# Side-chain changes in a minibinder against a MULE transposase domain-containing protein

The target is a MULE transposase domain-containing protein from Poaceae.

Target sequence: MAWRAKQKALEWRFGTYKDSYHHLPCLLELLQSRNLGTIIDIGDYQDENGDRILQRAFWSFGCMIEAFQHCRPVLYVDGTFLTGMYKGQLLTCIGVDANNMVVPIAFAFVESENVESWLWFLPLIKRAVVCDRLNVCVLQDWHSGLARPS

Starting minibinder sequence: MPSPPSRRRLIHLNATDGDDDFRIYYVDTDGSVYLILDDDDEEEYEPDEDIAEALRYRPILRAAVAQ

A model of the two together, with the target as the first chain:
Amino acid sequence: MAWRAKQKALEWRFGTYKDSYHHLPCLLELLQSRNLGTIIDIGDYQDENGDRILQRAFWSFGCMIEAFQHCRPVLYVDGTFLTGMYKGQLLTCIGVDANNMVVPIAFAFVESENVESWLWFLPLIKRAVVCDRLNVCVLQDWHSGLARPS
Amino acid sequence: MPSPPSRRRLIHLNATDGDDDFRIYYVDTDGSVYLILDDDDEEEYEPDEDIAEALRYRPILRAAVAQ
Repeated sequence: MAWRAKQKALEWRFGTYKDSYHHLPCLLELLQSRNLGTIIDIGDYQDENGDRILQRAFWSFGCMIEAFQHCRPVLYVDGTFLTGMYKGQLLTCIGVDANNMVVPIAFAFVESENVESWLWFLPLIKRAVVCDRLNVCVLQDWHSGLARPS
Repeated sequence: MPSPPSRRRLIHLNATDGDDDFRIYYVDTDGSVYLILDDDDEEEYEPDEDIAEALRYRPILRAAVAQ
């Protein structure tokens, strides 16, 4: 879950970004191979030295996608700033099941919460998670100059 | 919490719409709802049942993230 990934996020934060870039896509592919229906989308670019730099990543495990089909038609998205040398954000997307219990649904790693990131993130949620459901709302607590809970 | 959000964003997704066809609403702290127009203007909007239903779950969801 997002909270179990806290130690992994600390490893990415403390200057292992190039190593974390190589590890995160491989980790996601491994988890995908063990969870049928998992949707992943990786964006990267090549810097001046030829190194691959992770720009953004989306993932939603197949079991989370299946669970959403039984959840109320609402999703909540919130972001946490990563600290240290890397300056991106981890987005978490959660829902509520029929028993009003919170369910993790999707995650994203982005460089910043801006319009471009949202124009990338929302279609992925729609295609991967919402699929053929009608009238699903995504809630987001947003304000400029952000301090985010962690 | 370091700062309360001044506005909440609600994005109405519909499977029958195109991938980029979203309706975006802002909800102010006083409960007023605004529909965001194509040119980033906004109009005060009377929330329909779908928006009201989604907002009912916000406290549970927000509490879960704050942990």

Every structure and binding outcome here comes from prediction, and none from measurement.

## Round 1: phenylalanine in place of Ala64

Ala64, on the binder's helix, rests against target Val102. Phenylalanine is expected to leave affinity unchanged, so the starting design remains the parent sequence, the best so far. The ring keeps Val102 and reaches target Trp3, but contacts lost elsewhere may offset this.

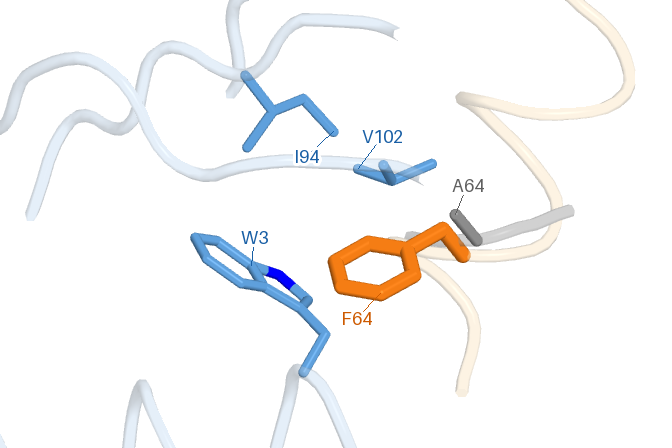
Phenylalanine (orange) in place of Ala64 (gray), with target Trp3, Ile94 and Val102 (blue). Only one of the repeated predictions is pictured each time, with dashes for its possible hydrogen bonds; only those that persist from model to model count as bonds in the text.

## Round 2: isoleucine in place of Val65

The binder's neighboring Val65 touches target Tyr76, Asp78 and Ile94. Isoleucine brings no predicted gain or loss and is set aside. It meets the same residues, suggesting that its extra carbon finds little to do.

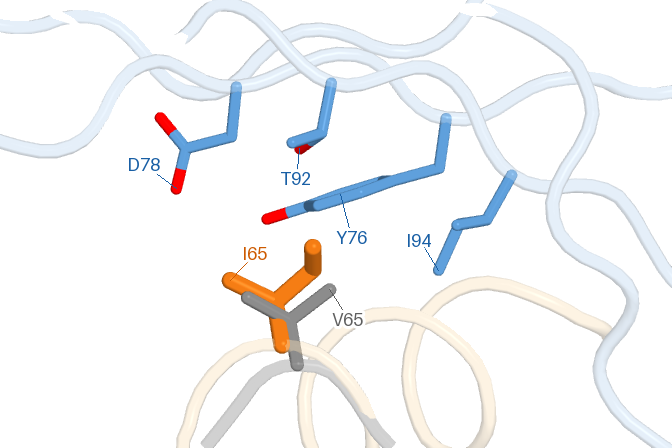
Isoleucine in place of Val65, with target Tyr76, Asp78, Thr92 and Ile94.

## Round 3: valine in place of Ser3

Ser3, in the binder's N-terminal loop, has no lasting partner on the target. The change is predicted to be neutral and is not kept. Valine finds no partner either, which probably explains the indifference.

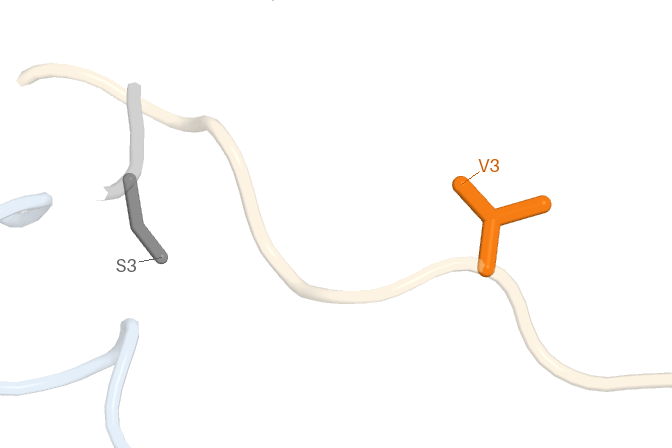
Valine in place of Ser3, with the old binder overlaid on the new pose and no target residue near enough to draw.

## Round 4: tyrosine in place of Arg58

From the binder's helix, Arg58 forms a salt bridge with target Asp141. Tyrosine is expected to enhance affinity and enters the parent sequence. It hydrogen-bonds to Asp141 while also lying against target Tyr76 and Leu139. The likely advantage is that one side chain now both satisfies a polar partner and covers hydrophobic surface.

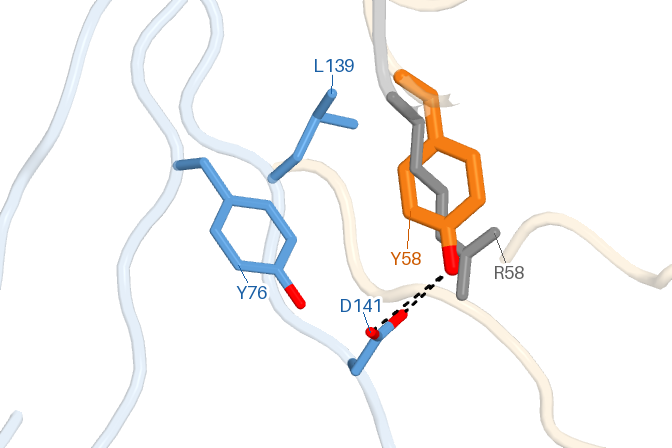
Tyrosine in place of Arg58, with target Tyr76, Leu139 and Asp141.

## Round 5: proline in place of Leu55, asparagine in place of Tyr58

Binder Leu55 only grazes target Leu139, whereas Tyr58 engages target Tyr76, Leu139 and Asp141. Together the changes bring a large predicted loss and are discarded. The variant cannot be placed reliably on the target. Proline may disrupt the helix, and asparagine lacks the aromatic ring, but their effects cannot be separated.

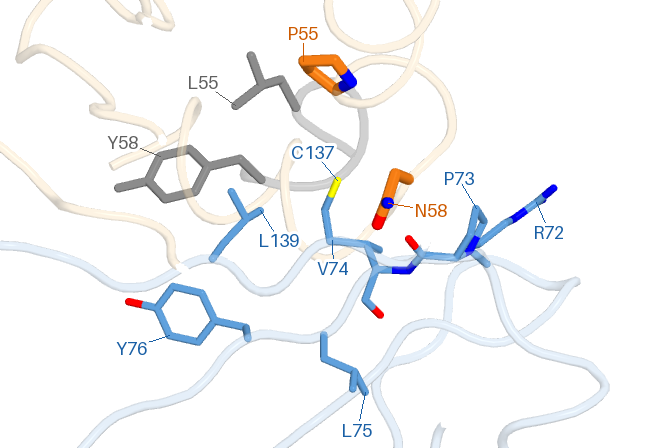
Proline in place of Leu55 and asparagine in place of Tyr58, overlaid on the earlier pose, with target residues including Val74, Tyr76, Cys137 and Leu139.

## Round 6: alanine in place of Arg9, aspartate in place of His12

On the binder's first strand, Arg9 hydrogen-bonds to target Gln140 and touches Trp142, while His12 hydrogen-bonds to target Asn135 and touches Cys137. The pair is predicted to impair binding and is dropped. Ala9 keeps only the backbone bond to Gln140, and Asp12 merely brushes target Val136. Lost side-chain contacts at either position could be responsible.

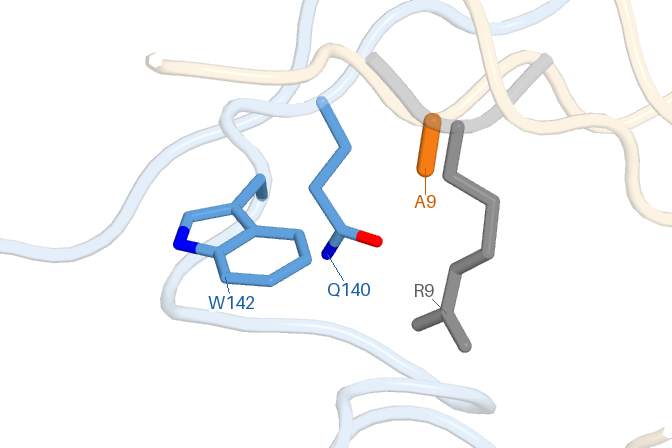
Alanine in place of Arg9, with target Gln140 and Trp142.

## Round 7: asparagine in place of Leu10

Leu10, on the same binder strand, covers target Cys137 and Leu139. Asparagine is expected to reduce affinity sharply, so leucine stays. The strand pairing slips by one residue: binder Asn10, His12 and Asn14 now make backbone bonds to target Gln140, Val138 and Val136, respectively. A polar amide probably suits the hydrophobic patch poorly, and the slipped strand apparently gains too little in return.

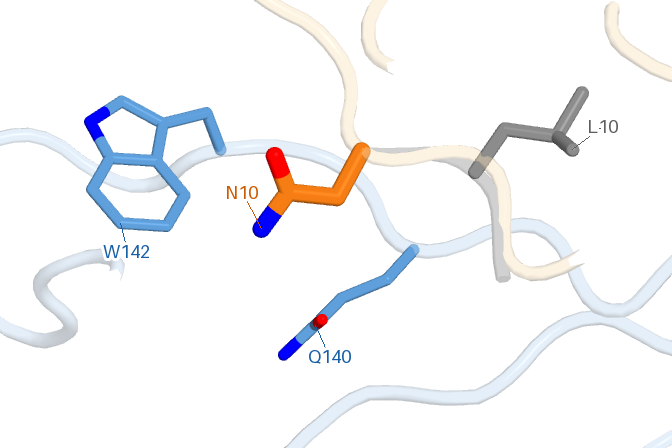
Asparagine in place of Leu10, with the old binder overlaid on the new pose beside target Gln140 and Trp142.

## Round 8: isoleucine in place of Arg7, glycine in place of Ala54

The binder's loop residue Arg7 makes a backbone hydrogen bond to target Trp142, and its helical Ala54 sits against target Val74 and Cys137. The combination is expected to hurt considerably and is rejected. Ile7 keeps the bond and leans on Trp142, but Gly54 scarcely reaches the target. Glycine may leave a gap and loosen the helix, although removing the arginine could also contribute.

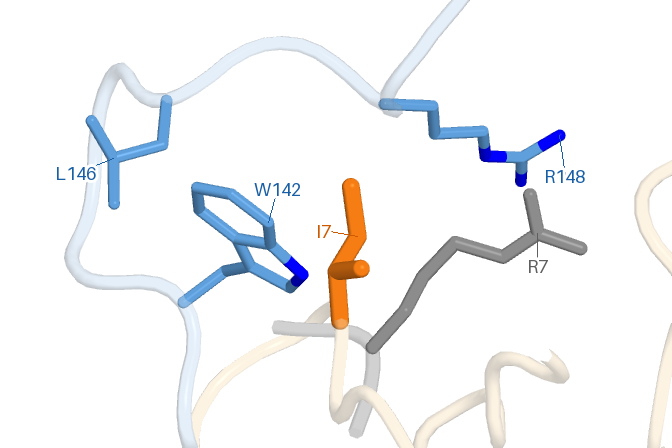
Isoleucine in place of Arg7, with target Trp142, Leu146 and Arg148.

## Round 9: methionine in place of both Ser3 and Arg7

Binder Ser3 has no stable contact, while Arg7 has its backbone bond to target Trp142. A predicted loss follows, and the parent sequence stands. Met7 preserves the bond and Met3 skims Trp142, so the contacts offer no clear explanation.

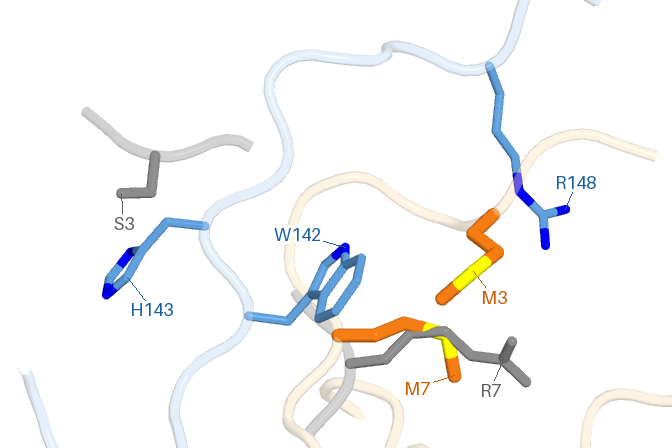
Methionine in place of Ser3 and Arg7, with target Trp142, His143 and Arg148.

## Round 10: valine in place of Ile11

The binder's Ile11 touches target Leu122 and pairs with the backbone of target Val138. Predicted binding is about the same with valine, which is not adopted. Both interactions survive, so a smaller branched side chain seems sufficient.

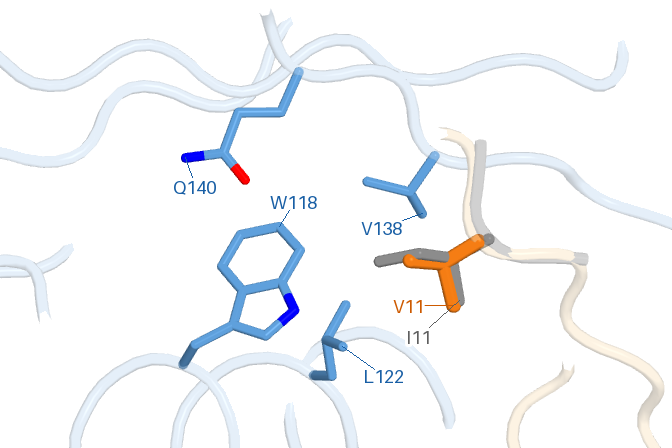
Valine in place of Ile11, with target Trp118, Leu122, Val138 and Gln140.

## Round 11: isoleucine in place of Arg9, phenylalanine in place of Asn14

Binder Arg9 engages target Gln140 and Trp142. At the strand's other end, Asn14 hydrogen-bonds to target Lys126 and the Arg133 backbone, and touches Leu134. The two changes are predicted to improve binding, and both join the parent sequence.

The pose shifts. Phe14 nestles against target Lys126, Val130 and Val138 and makes backbone bonds to Asn135 and Val136, while Ile9 retains only marginal contact. Binder Arg8 takes over the bond to target Trp142 from Arg7, and binder Leu10 leaves target Cys137 and Leu139. This resembles the slip in round 7, but here an aromatic anchor may make the new alignment worthwhile. Neither change is tested alone, so the credit belongs to the pair.

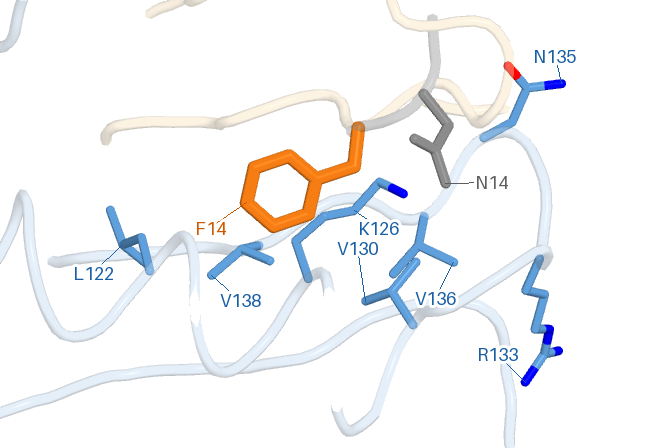
Phenylalanine in place of Asn14, with target residues including Lys126, Val130, Asn135, Val136 and Val138.

## Round 12: leucine in place of Ala15

Ala15, in the loop after the binder's first strand, lightly touches target Lys126. Leucine is expected neither to help nor to hurt and is left out. It only skirts target Leu134 and Asn135, probably burying little of its added surface.

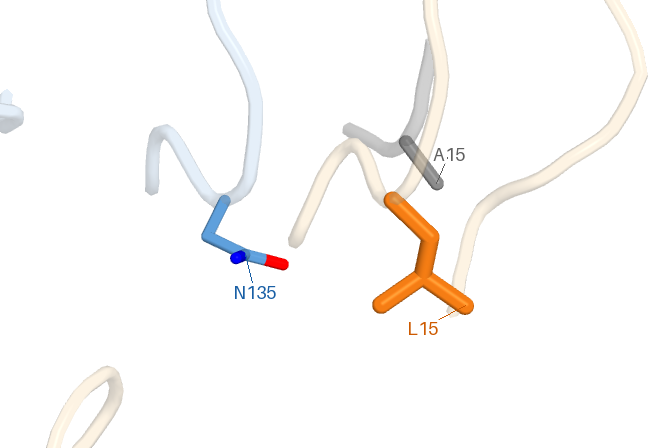
Leucine in place of Ala15, with target Asn135.

## Round 13: arginine in place of Tyr26

Tyr26, on the binder's second strand, lies against target Trp142. Arginine gives a predicted gain and is carried forward. It makes no persistent contact with the target, and some contacts elsewhere disappear, including that of binder Ala54 with target Val74. The interface does not account for this result.

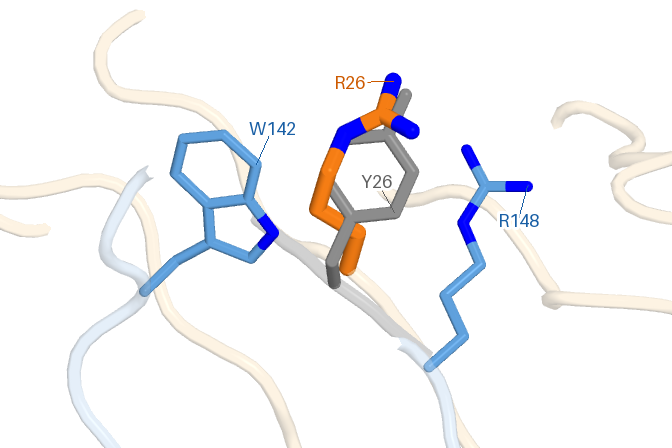
Arginine in place of Tyr26, with target Trp142 and Arg148.

## Round 14: proline in place of Arg7, arginine in place of Leu37

Binder Arg7 now just brushes target Asp141, and Leu37, on the third strand, has no regular target partner. These changes are expected to reduce affinity, and neither is retained. Pro7 grazes target Trp142 and Arg37 remains unengaged, leaving the cause unclear.

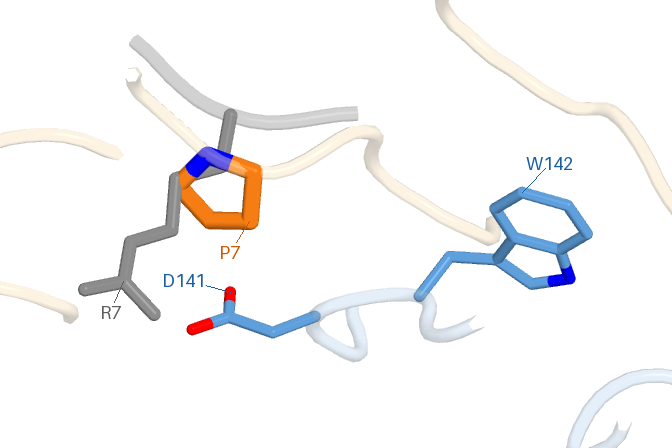
Proline in place of Arg7, with target Asp141 and Trp142.

## Round 15: proline in place of Arg7

The binder's Arg7, in glancing contact with target Asp141, is now changed alone. Proline is predicted to impair binding and is again dropped, so it could account for the previous loss. Pro7 holds no consistent contact. Lost charge or a constrained backbone might matter, though so faint an original contact explains little.

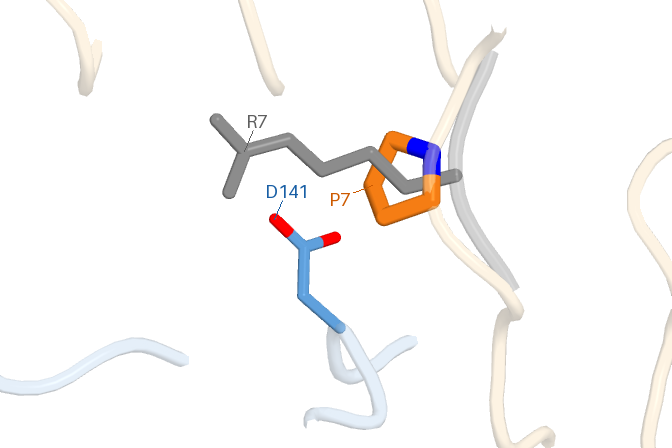
Proline in place of Arg7, with target Asp141.

## Round 16: glutamate in place of Ser6, glycine in place of Thr16

Of these binder loop residues, Ser6 has no settled contact and Thr16 skims target Lys126 and Leu134. Expected affinity holds level, and the parent sequence is unchanged. The replacements engage as little as the originals, suggesting that both sites are peripheral, although binder Asp17 loses its hydrogen bond to Lys126.

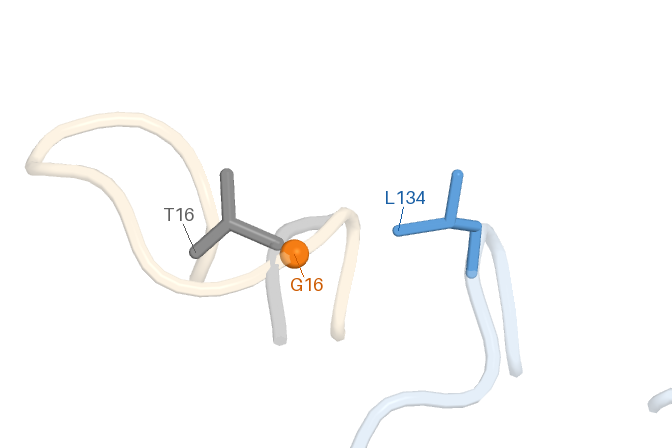
Glycine in place of Thr16, with target Leu134.

## Round 17: proline in place of Asp19

Asp19, further along that binder loop, hardly reaches target Lys126. Proline makes no appreciable difference to predicted binding and is not kept. The same faint contact persists, so the loop appears to tolerate a rigid residue here.

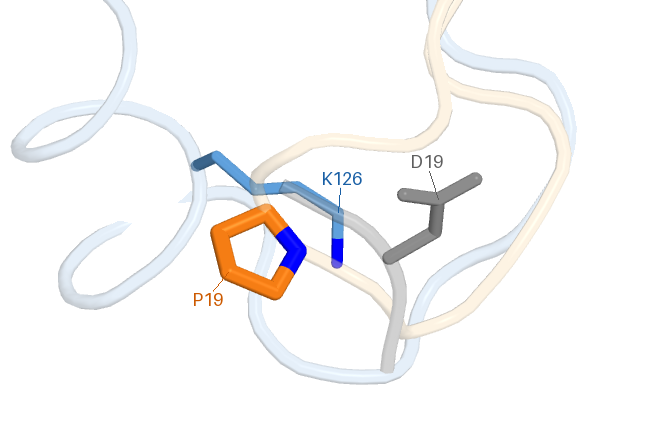
Proline in place of Asp19, with the old binder overlaid on the new pose beside target Lys126.

## Round 18: tyrosine in place of Arg8

Binder Arg8 rests on target Trp142 and shares a backbone hydrogen bond with it. Tyrosine is expected to hurt, so arginine remains. Both interactions persist, and binder Ser6 even gains a backbone bond to target Ser144, which leaves the loss unexplained.

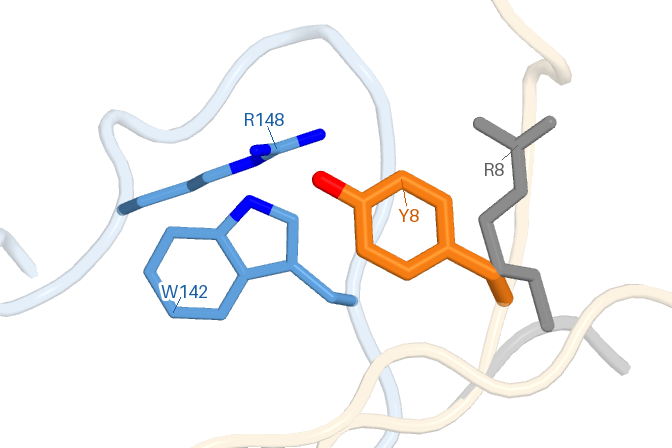
Tyrosine in place of Arg8, with target Trp142 and Arg148.

## The final design and what the target favors

The best design is the parent sequence established in round 13. It carries isoleucine in place of Arg9, phenylalanine in place of Asn14, arginine in place of Tyr26 and tyrosine in place of Arg58, which together are predicted to improve binding greatly over the start.

Final sequence: MPSPPSRRILIHLFATDGDDDFRIYRVDTDGSVYLILDDDDEEEYEPDEDIAEALRYYPILRAAVAQ

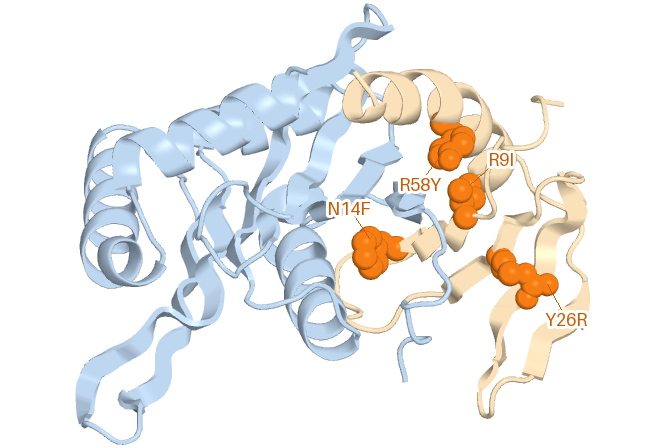
The final complex, with the target pale blue, the binder pale orange and side chains that differ from the start as orange spheres.

The predictions favor a binder that pairs a strand with the target backbone from Asn135 to Trp142 and lays a helix over the adjoining hydrophobic surface. In the confidently modelled final interface, binder Arg8, Leu10, His12 and Phe14 supply the backbone bonds. Mostly nonpolar side chains suit this strand: Leu10 meets target Trp142, Ile11 and Leu13 share target Cys137, and Phe14, introduced with Ile9, sets a ring against target Lys126, Val130 and Val138. Binder His12 adds a hydrogen bond to target Gln140.

On the helix, the favored design has a small alanine at position 54, a hydrophobic Leu61 against target Val74, Tyr76 and Ile94, and tyrosines at 57 and 58 that combine surface coverage with hydrogen bonds to target Arg72 and Asp141, respectively. Binder Arg62 supplies a salt bridge to Asp141. Extra bulk at binder positions 15, 64 and 65 brings no predicted gain, while arginine is preferred at 7, 8 and 26 for reasons the contacts do not reveal.

The predictions disfavor asparagine at binder position 10, proline at 7 and tyrosine at 8. On the evidence of paired changes only, they also caution against proline or glycine in the helix and against trimming the side chains at 9 and 12 together.